# Recognizing a mixed surface on a sugar-phosphate isomerase

A surface that mixes nonpolar groups with charges poses a chemical problem: a partner gains by shielding the former from water, but pays for burying the latter without compensation. The target here, a bacterial RpiB/LacA/LacB family sugar-phosphate isomerase, presents such a surface across strands, helices and loops. The binder is an antibody Fv. All structures and binding outcomes here are computed predictions, not measured results.

Target sequence: MIIAIGNDHHGFEQKRIIKEQLQLPHYTIEWLDAGSFSTERVDYPSYGIAVARALCKGQAQYGILLCGTGVGMAIVTNRFKGIYAALAWNEELAQKSKEDDNANILVIPSDYVTNEQVVSMITAWLSAPFKGGRYQDRITMIDKLGGAE

Starting antibody: VH: EVQLQESGPSLVKPSQTLSLTCSVTGDSITNNAWSWIRKFPGNKLEYMGYITYRGKTDYHPSLKSRISITRDTSKNQHYLQLSSVTTEDTATYYCANFFGTYWGEGTLVTVSA VL: DIVLTQSPATLSVTPGDSVSLSCRASQSVDFELHWYQQKSHESPRLLIKYTSFLESGIPSRFSGSGSGTDFTLSINSVETEDFGMYFCQQSYEFPFTFGGGTKLEIK

Backbone model:
């Protein structure tokens, strides 16, 4: 399982924690790390773009983005066709984003999520199955909007 | 801080195999994908290929029959091998991470009789 | 392969001048066009990613613009440290390719 990961300066420490502590039964995790690589202030959009494009090109299966509120990361990534980025601030939302919406990017609002929560949220999201059926029908409706412009 | 350093012979004879090592410090090579790029005389850059932590590779089509990129996670190193070299392979060789944030210092390899 | 054509090949300027460097792609690369600087005896340095986003630590006198096939790197008020080679690179499709470079030199 290849996961693309990106952060702004707000998410730098939580990215480190995720890469150290995330373990999934029956999977080996490979990282494609877009940065940033320090706590220096950066402009978040380019990191969101790098993660979203890695998914679009099949270089990674899932993406994780960390920034202060997460709102900007969700906005920028959802402009890309085939990207379903979910902003989630607890384990239940992370799980449901996968089950209901087939979220392939989890956006973590680092200023609103504790270091202790972040690994359990990702675990819940990655472990959850997509429901398919009528939930896929809704995704298909979204895809018809021409959204990757 | 992440640092990359290329090493290997500076002179290789035609028809031999060019072998280079990229040593990474400040991060584990399991935390990214890693690329090899070369710069020819006359300032032409060529993206040669990349390797993921688990060994999946993608190579420039013109090099695919001659190139091998490998890694050793225990040494935190990546390796480039280019077989059947000619004088046209004379270049400065760089290693970098996939997104181009970090580059090694580069090493000049001359292919000459 | 996507061919990137940079112009001019050489640009001679006095410190303080403002300049623009051109990169043209043989087919659309959307916005996936990046700029590198390489000074003598140094490694390439990422300046701008995805057309217009400055890499961390790059001075604000550098800017990028364009889309599709036509891209520009602009330097407002060139400083003596800016002289060297400039390369564009596309990441839209593999193999990733570089332009032939523009040399920025002192007049």
């Amino acid at each position: 399982m290849i996961i693309a990961i990106g952060n702004d300066h707000h998410g730098f420490e939580q990215k480190r924690i995720i890469k150290e502590q995330l373990q999934l039964p029956h999977y080996t995790i490979e990282w494609l790390d877009a940065g940033s690589f320090s706590t220096e202030r950066v402009d978040y959009p380019s990191y969101g773009i790098a993660v979203a494009r890695a998914l679009c090109k099949g270089q990674a299966q899932y993406g994780i983005l960390l920034c202060g509120t997460g709102v900007g990361m969700a906005i920028v990534t959802n402009r890309f066709k085939g990207i379903y980025a979910a902003l989630a601030w607890n384990e239940e939302l992370a799980q449901k984003s996968k089950e209901d919406d087939n979220a392939n990017i989890l956006v973590i609002p680092s200023d609103y999520v504790t270091n202790e929560q972040v690994v359990s949220m990702i675990t819940a999201w990655l472990s959850a199955p997509f429901k398919g059926g009528r939930y896929q029908d809704r995704i298909t409706m979204i895809d018809k909007l021409g959204g990757a412009e | 801080e992440v640092q990359l350093q290329e090493s290997g012979p500076s002179l290789v004879k035609p028809s031999q195999t060019l072998s280079l090592t990229c040593s990474v410090t400040g991060d584990s090579i399991t935390n990214n994908a890693w690329s090899w790029i070369r710069k020819f005389p006359g300032n032409k850059l060529e993206y040669m290929g990349y390797i993921t932590y688990r060994g999946k590779t993608d190579y420039h089509p013109s090099l695919k029959s001659r190139i091998s990129i490998t890694r050793d996670t225990s040494k935190n190193q990546h390796y480039l091998q280019l077989s059947s070299v000619t004088t046209e392979d004379t270049a400065t060789y760089y290693c970098a991470n996939f997104f181009g944030t970090y580059w090694g210092e580069g090493t000049l390899v001359t292919v000459s009789a | 392969d996507i061919v990137l054509t940079q112009s001019p090949a050489t640009l001679s300027v006095t410190p303080g001048d403002s300049v623009s460097l051109s990169c043209r792609a043989s087919q659309s690369v959307d916005f996936e066009l990046h700029w590198y600087q390489q000074k003598s005896h140094e490694s390439p340095r990422l300046l701008i990613k995805y057309t217009s986003f400055l890499e961390s630590g790059i001075p604000s006198r550098f800017s990028g613009s364009g889309s599709g096939t036509d891209f520009t790197l602009s330097i407002n008020s060139v400083e003596t440290e800016d002289f060297g080679m400039y390369f564009c690179q596309q990441s839209y499709e593999f193999p990733f390719t570089f332009g032939g470079g523009t040399k920025l030199e002192i007049k």

Numbering runs sequentially along each chain, and antibody residues are marked heavy or light. Each step is compared with the template, the best design up to that point.

## 1. Light p.Phe53Gln

With light p.Phe53Gln, in CDR-L2, the design ranks far worse. The phenyl ring lies against Pro45, Ser46 and Ile49 on a target helix, whereas glutamine retains only Ser46. A flexible amide is probably a poor cover for the hydrocarbon of proline and isoleucine. The starting design remains the template.

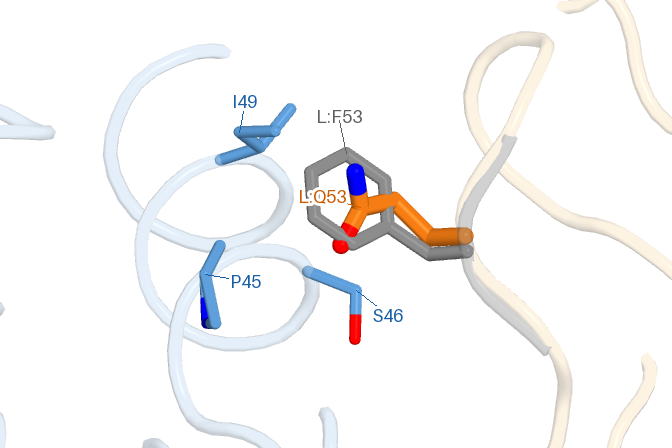
Light p.Phe53Gln beside target Pro45, Ser46 and Ile49, with the old side chain gray, the new one orange and target residues blue. Only one of the repeated predictions is pictured each time, with dashes for its possible hydrogen bonds; the text goes by what most predictions agree on, which may be fewer bonds.

## 2. Light p.Tyr50Ile

Light p.Tyr50Ile, in the same loop, also ranks far worse and is discarded. Tyrosine covers target Ile49 and Ala50; isoleucine meets Ser46 and Ile49 instead. Heavy Asn32 also loses its hydrogen bond and packing with target Asp33. Nonpolar character alone seems insufficient, and the flat ring may help seat the whole antibody.

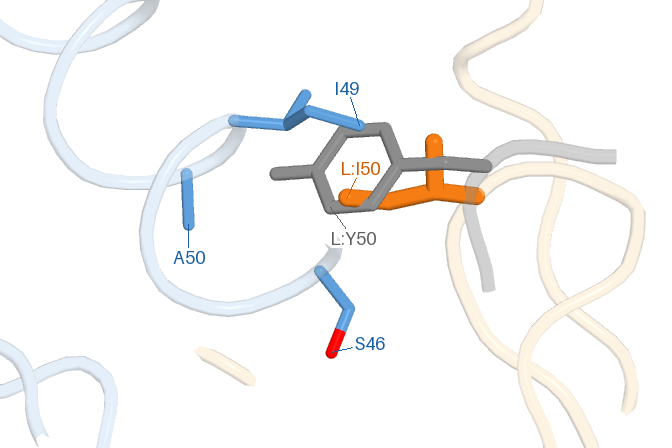
Light p.Tyr50Ile with target Ser46, Ile49 and Ala50.

## 3. Heavy p.Asn31His

The CDR-H1 replacement heavy p.Asn31His ranks better and gives a new template. Both side chains rest against target Lys19, on a helix. An imidazole ring may offer the lysine's methylene groups a broader face, but the unchanged contact does not establish the reason.

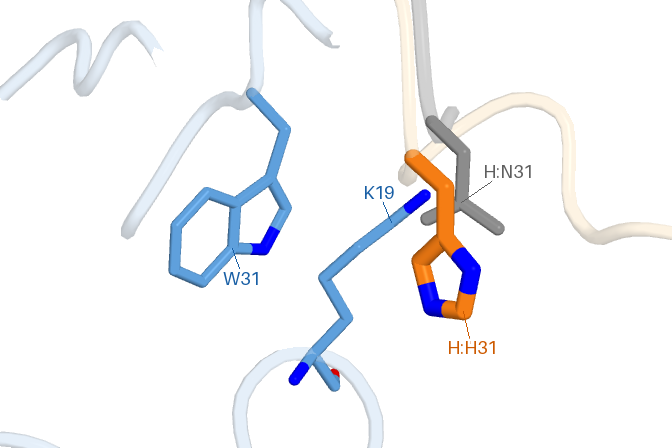
Heavy p.Asn31His near target Lys19 and Trp31.

## 4. Heavy p.Asn32Asp

At the next position, heavy p.Asn32Asp ranks better and is carried forward. Like asparagine, aspartate lies against target Asp33 and hydrogen-bonds to its backbone. The difference appears next door, where heavy Ala33 gains a main-chain hydrogen bond with the backbone of target Trp31. The carboxylate, a strong acceptor, may settle CDR-H1 along this strand despite the target's nearby negative charge.

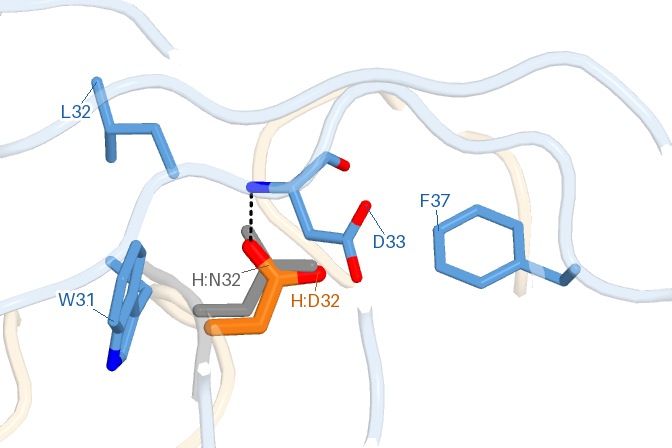
Heavy p.Asn32Asp with target Trp31, Leu32, Asp33 and Phe37.

## 5. Heavy p.Phe99Ile

In CDR-H3, heavy p.Phe99Ile ranks far worse than the template. Phenylalanine spans target Leu32, Asp33, Ala34 and Ala50, linking the end of a strand to a helix. The variant cannot be placed reliably on the target, so its contacts are unknown. A smaller, branched side chain plausibly cannot bridge that distance, and phenylalanine stays.

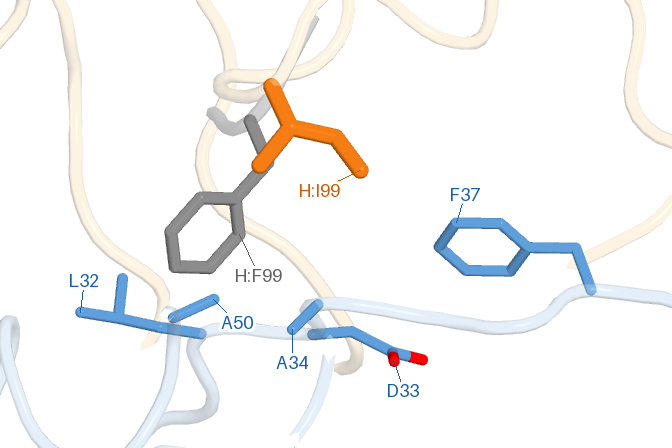
Heavy p.Phe99Ile, laid onto the earlier design's pose, with target Leu32, Asp33, Ala34, Phe37 and Ala50.

## 6. Heavy p.Lys56Arg/p.Tyr102Phe

The pair heavy p.Lys56Arg/p.Tyr102Phe ranks better, and both replacements enter the template. In CDR-H2, lysine only grazes target Ile2, while arginine settles against it, perhaps helped by its broad guanidinium group. In CDR-H3, phenylalanine keeps tyrosine's contact with target Phe37, which evidently needs no hydroxyl. Because the replacements arrive together, neither can be credited alone.

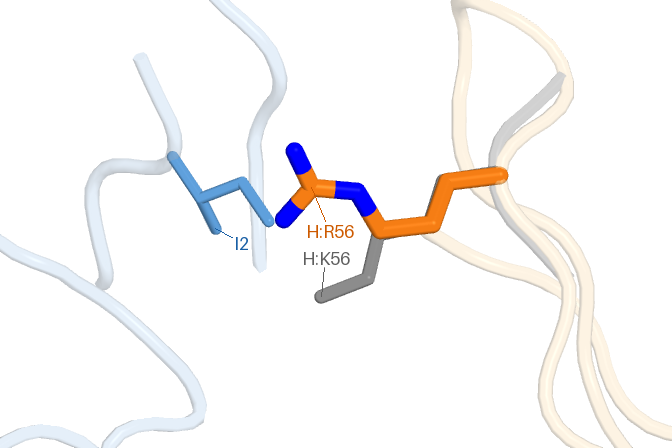
Heavy p.Lys56Arg beside target Ile2.

## 7. Heavy p.Asp58Tyr/p.Phe102Tyr

Heavy p.Asp58Tyr/p.Phe102Tyr ranks about the same, leaving the template unchanged. Heavy Asp58, in CDR-H2, has no lasting contact, and tyrosine there merely brushes target Ile2. Either ring at heavy 102 meets target Phe37. Elsewhere, heavy Arg56 gains a salt bridge to target Glu30 and light Lys49 leans on target Ser46, without evident net benefit.

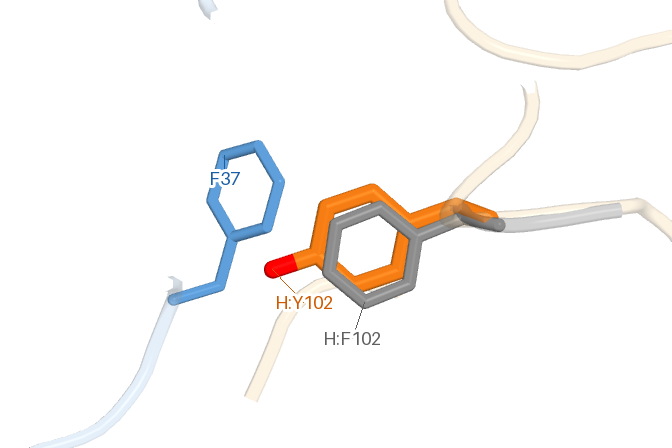
Heavy p.Phe102Tyr beside target Phe37.

## 8. Light p.Phe94Leu

Light p.Phe94Leu, in CDR-L3, ranks roughly level with the template and is not adopted. Neither side chain engages the target consistently, which probably explains why this aromatic ring is dispensable.

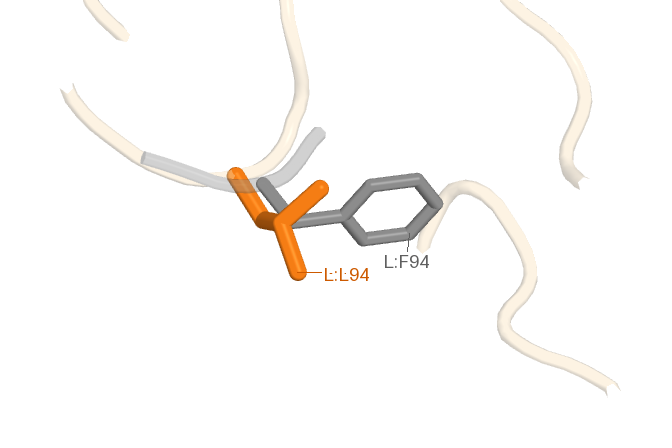
Light p.Phe94Leu, with no target residue near enough to draw.

## 9. Heavy p.Phe99Leu/p.Thr101Ile

The double CDR-H3 replacement heavy p.Phe99Leu/p.Thr101Ile ranks far worse and is dropped. Leucine keeps target Ala34 but gives up Leu32, Asp33 and Ala50, while isoleucine preserves threonine's contact with target Phe37. The backbone bond from heavy Ala33 to target Trp31 disappears, as does the packing of heavy Arg56 against target Ile2. Step 5 makes the missing ring the likelier cause, although isoleucine may contribute.

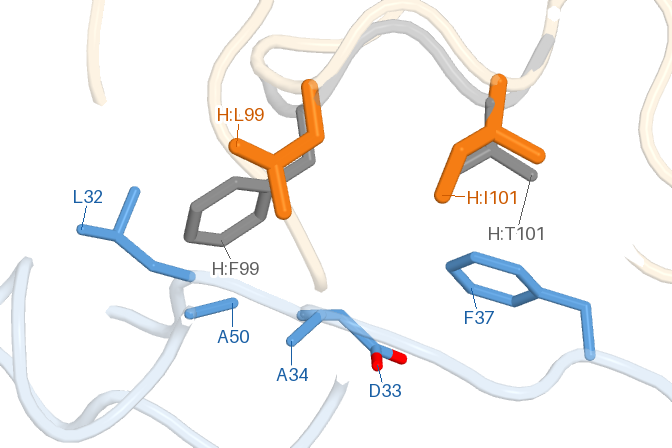
Heavy p.Phe99Leu/p.Thr101Ile with target Leu32, Asp33, Ala34, Phe37 and Ala50.

## 10. Heavy p.Thr30Tyr

The ranking hardly moves with heavy p.Thr30Tyr, in CDR-H1. Threonine skims target Trp31, and tyrosine adds only a glancing contact with target Lys19. The larger side chain apparently buries little extra surface, and the template keeps threonine.

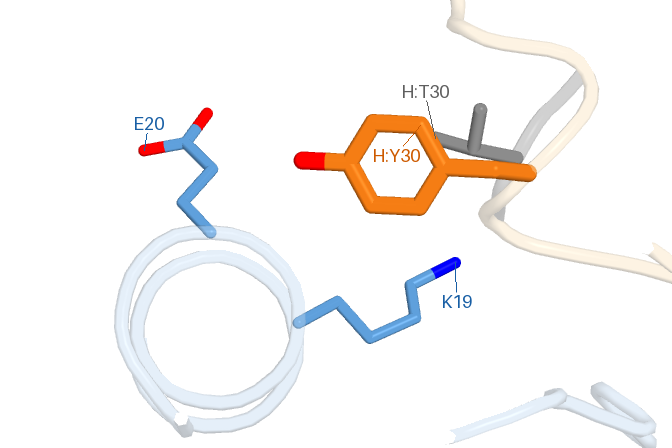
Heavy p.Thr30Tyr near target Lys19 and Glu20.

## 11. Heavy p.Asp27Glu

Heavy p.Asp27Glu, also in CDR-H1, ranks about the same and is not retained. Either carboxylate forms a salt bridge with target Lys19. The longer glutamate also approaches the like charge of target Asp33, so its extra reach seems to bring no useful partner.

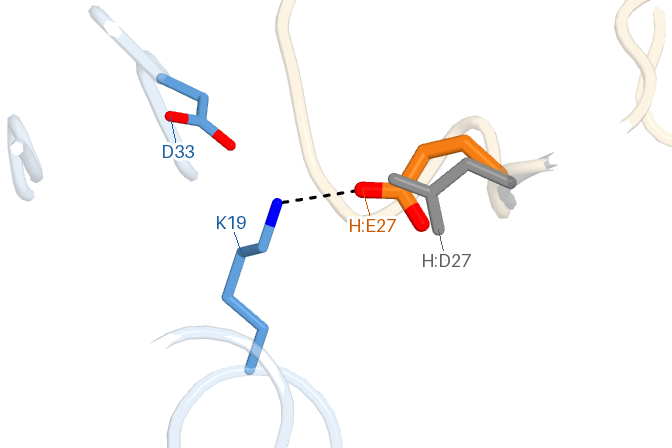
Heavy p.Asp27Glu with target Lys19 and Asp33.

## 12. Heavy p.His31Asn

The reversion heavy p.His31Asn ranks about level with the template, which keeps histidine. Both residues lie against target Lys19 and hydrogen-bond to it through their backbone. The advantage in step 3 may therefore depend on context, since the neighbouring residue and others have changed, but the contacts do not resolve this.

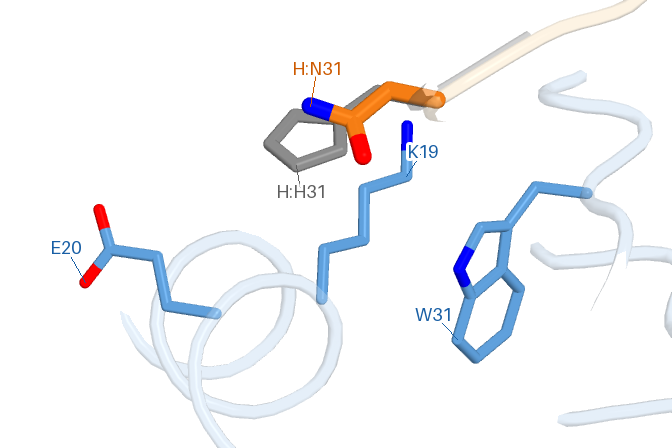
Heavy p.His31Asn near target Lys19, Glu20 and Trp31.

## 13. Light p.Ser52Pro/p.Phe96Tyr

With light p.Ser52Pro/p.Phe96Tyr the design ranks much as before, and neither replacement is kept. Light 52, in CDR-L2, has no persistent contact in either form. In CDR-L3, tyrosine turns a faint contact with target Gln59 into a hydrogen bond. Meanwhile, the framework residue light Lys49 trades its hydrogen bond to target Ser46 for packing against Ser46 and Tyr47. These changes may cancel, or the new bond may simply replace one to water.

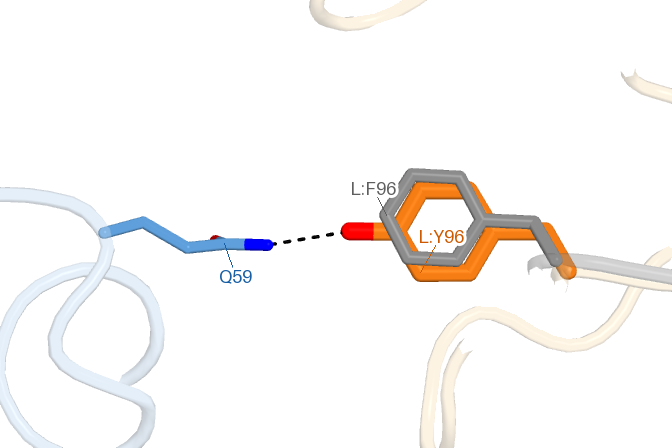
Light p.Phe96Tyr beside target Gln59.

## 14. Heavy p.Asp32Met

Heavy p.Asp32Met ranks far worse, so aspartate stays in CDR-H1. Methionine gives up the hydrogen bond to the backbone of target Asp33 and lies against target Phe37 instead. Heavy Phe98 loses target Leu32 and Gln59, and heavy Phe99 loses target Ala50; new light-chain contacts with target Ser46 and Lys57 do not compensate. Exchanging a short polar anchor for a long nonpolar chain appears to disturb CDR-H3 as well.

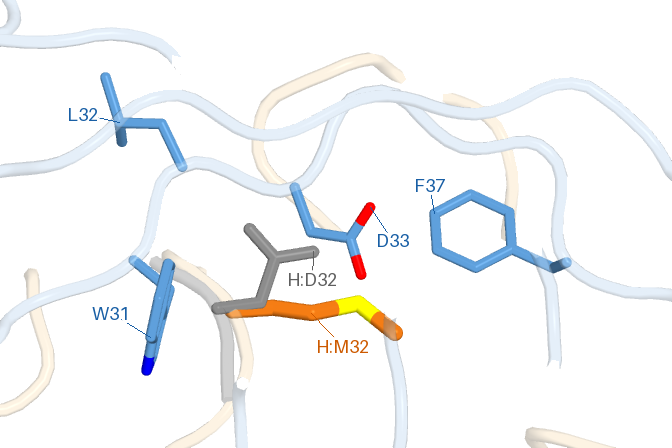
Heavy p.Asp32Met with target Trp31, Leu32, Asp33 and Phe37.

## 15. Heavy p.Phe98Gln

The design bearing heavy p.Phe98Gln, in CDR-H3, ranks far worse and is set aside. Phenylalanine presses against target Leu32 and Gln59, which glutamine scarcely reaches. A new backbone hydrogen bond from light Tyr92 to target Lys57 does not offset the loss. As in step 1, an amide seems unable to replace a ring's nonpolar face.

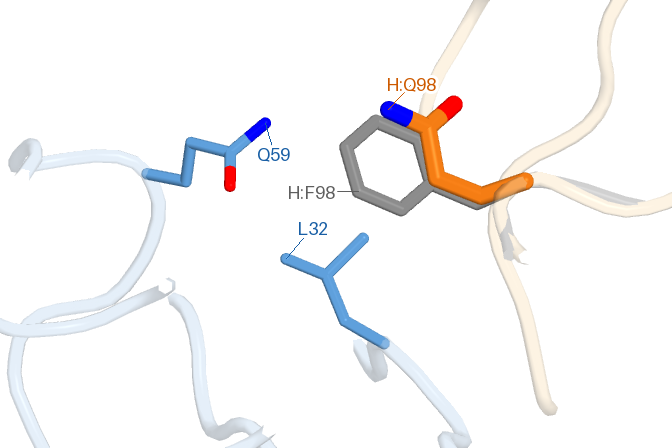
Heavy p.Phe98Gln with target Leu32 and Gln59.

## 16. Heavy p.Thr30Met/p.Asp32Arg

In CDR-H1, heavy p.Thr30Met/p.Asp32Arg ranks far worse, and the template stands. No dependable arrangement of the complex emerges. Threonine's contact with target Trp31 is marginal, whereas aspartate bonds to the backbone of target Asp33. Steps 10 and 14 point toward the bulky arginine as the cause, though this pair does not isolate it.

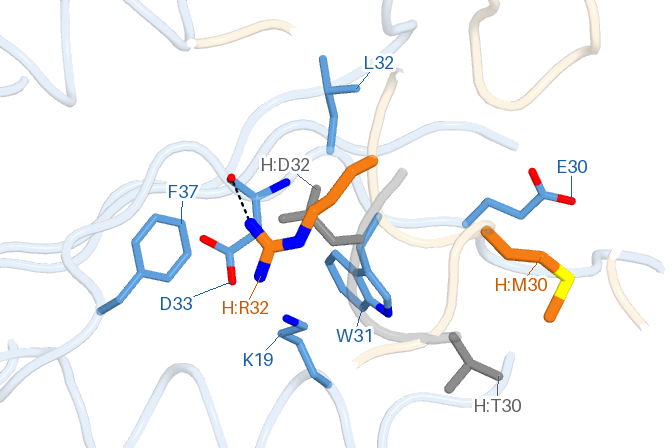
Heavy p.Thr30Met/p.Asp32Arg with target Lys19, Glu30, Trp31, Leu32, Asp33 and Phe37.

## 17. Heavy p.Thr52Ser

Heavy p.Thr52Ser, in CDR-H2, ranks about the same and is not carried forward. Threonine both hydrogen-bonds to target Glu30 and rests against it; serine keeps only the bond. The methyl group apparently contributes little.

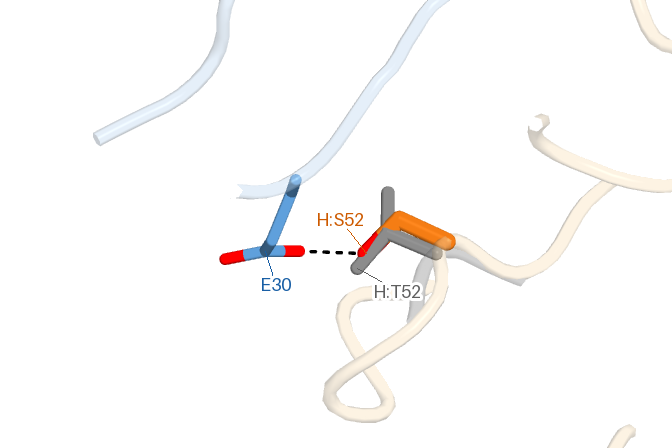
Heavy p.Thr52Ser beside target Glu30.

## The resulting design

The best design is the template from step 6, carrying heavy p.Asn31His/p.Asn32Asp/p.Lys56Arg/p.Tyr102Phe and an unchanged light chain. It ranks far better than the start, and its interface is predicted with confidence.

Final antibody: VH: EVQLQESGPSLVKPSQTLSLTCSVTGDSITHDAWSWIRKFPGNKLEYMGYITYRGRTDYHPSLKSRISITRDTSKNQHYLQLSSVTTEDTATYYCANFFGTFWGEGTLVTVSA VL: DIVLTQSPATLSVTPGDSVSLSCRASQSVDFELHWYQQKSHESPRLLIKYTSFLESGIPSRFSGSGSGTDFTLSINSVETEDFGMYFCQQSYEFPFTFGGGTKLEIK

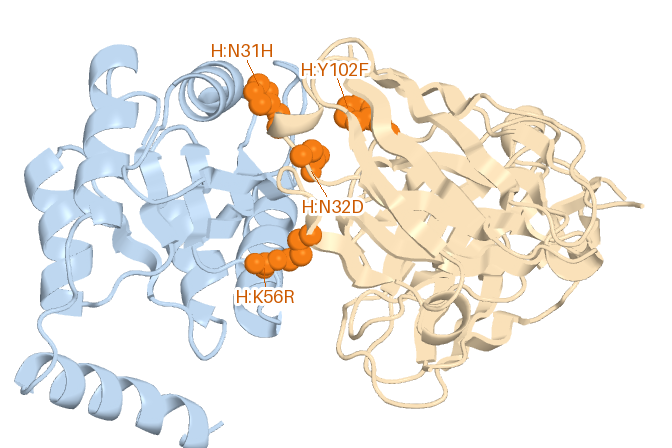
The whole final complex, with the target pale blue, the antibody pale orange and side chains that differ from the start as orange spheres.

## What this target asks of a binder

The predictions favor aromatic rings over the target's nonpolar patches. Heavy Phe98 and Phe99 cover the region around target Leu32, while light Tyr50 and Phe53 cover the helix around target Ile49. The aliphatic or amide substitutes tried at these positions all rank far worse.

Along the target strand, the predictions favor a short hydrogen-bond acceptor at heavy 32, aspartate ahead of asparagine, with backbone pairing between heavy Ala33 and target Trp31. Heavy Arg56 and Phe102 are favored as a pair, and heavy His31 helps only in the starting context.

Complementary charges complete the modelled interface: heavy Asp27 faces target Lys19, where glutamate also serves, and light Asp30 and Glu32, never varied, face the patch formed by target Arg53 and Lys57. Either small hydroxyl side chain suits heavy 52, and peripheral positions such as heavy 30 and light 94 tolerate the replacements tried there singly, without gain. What the predictions chiefly disfavor is losing a central ring or placing a long side chain at heavy 32.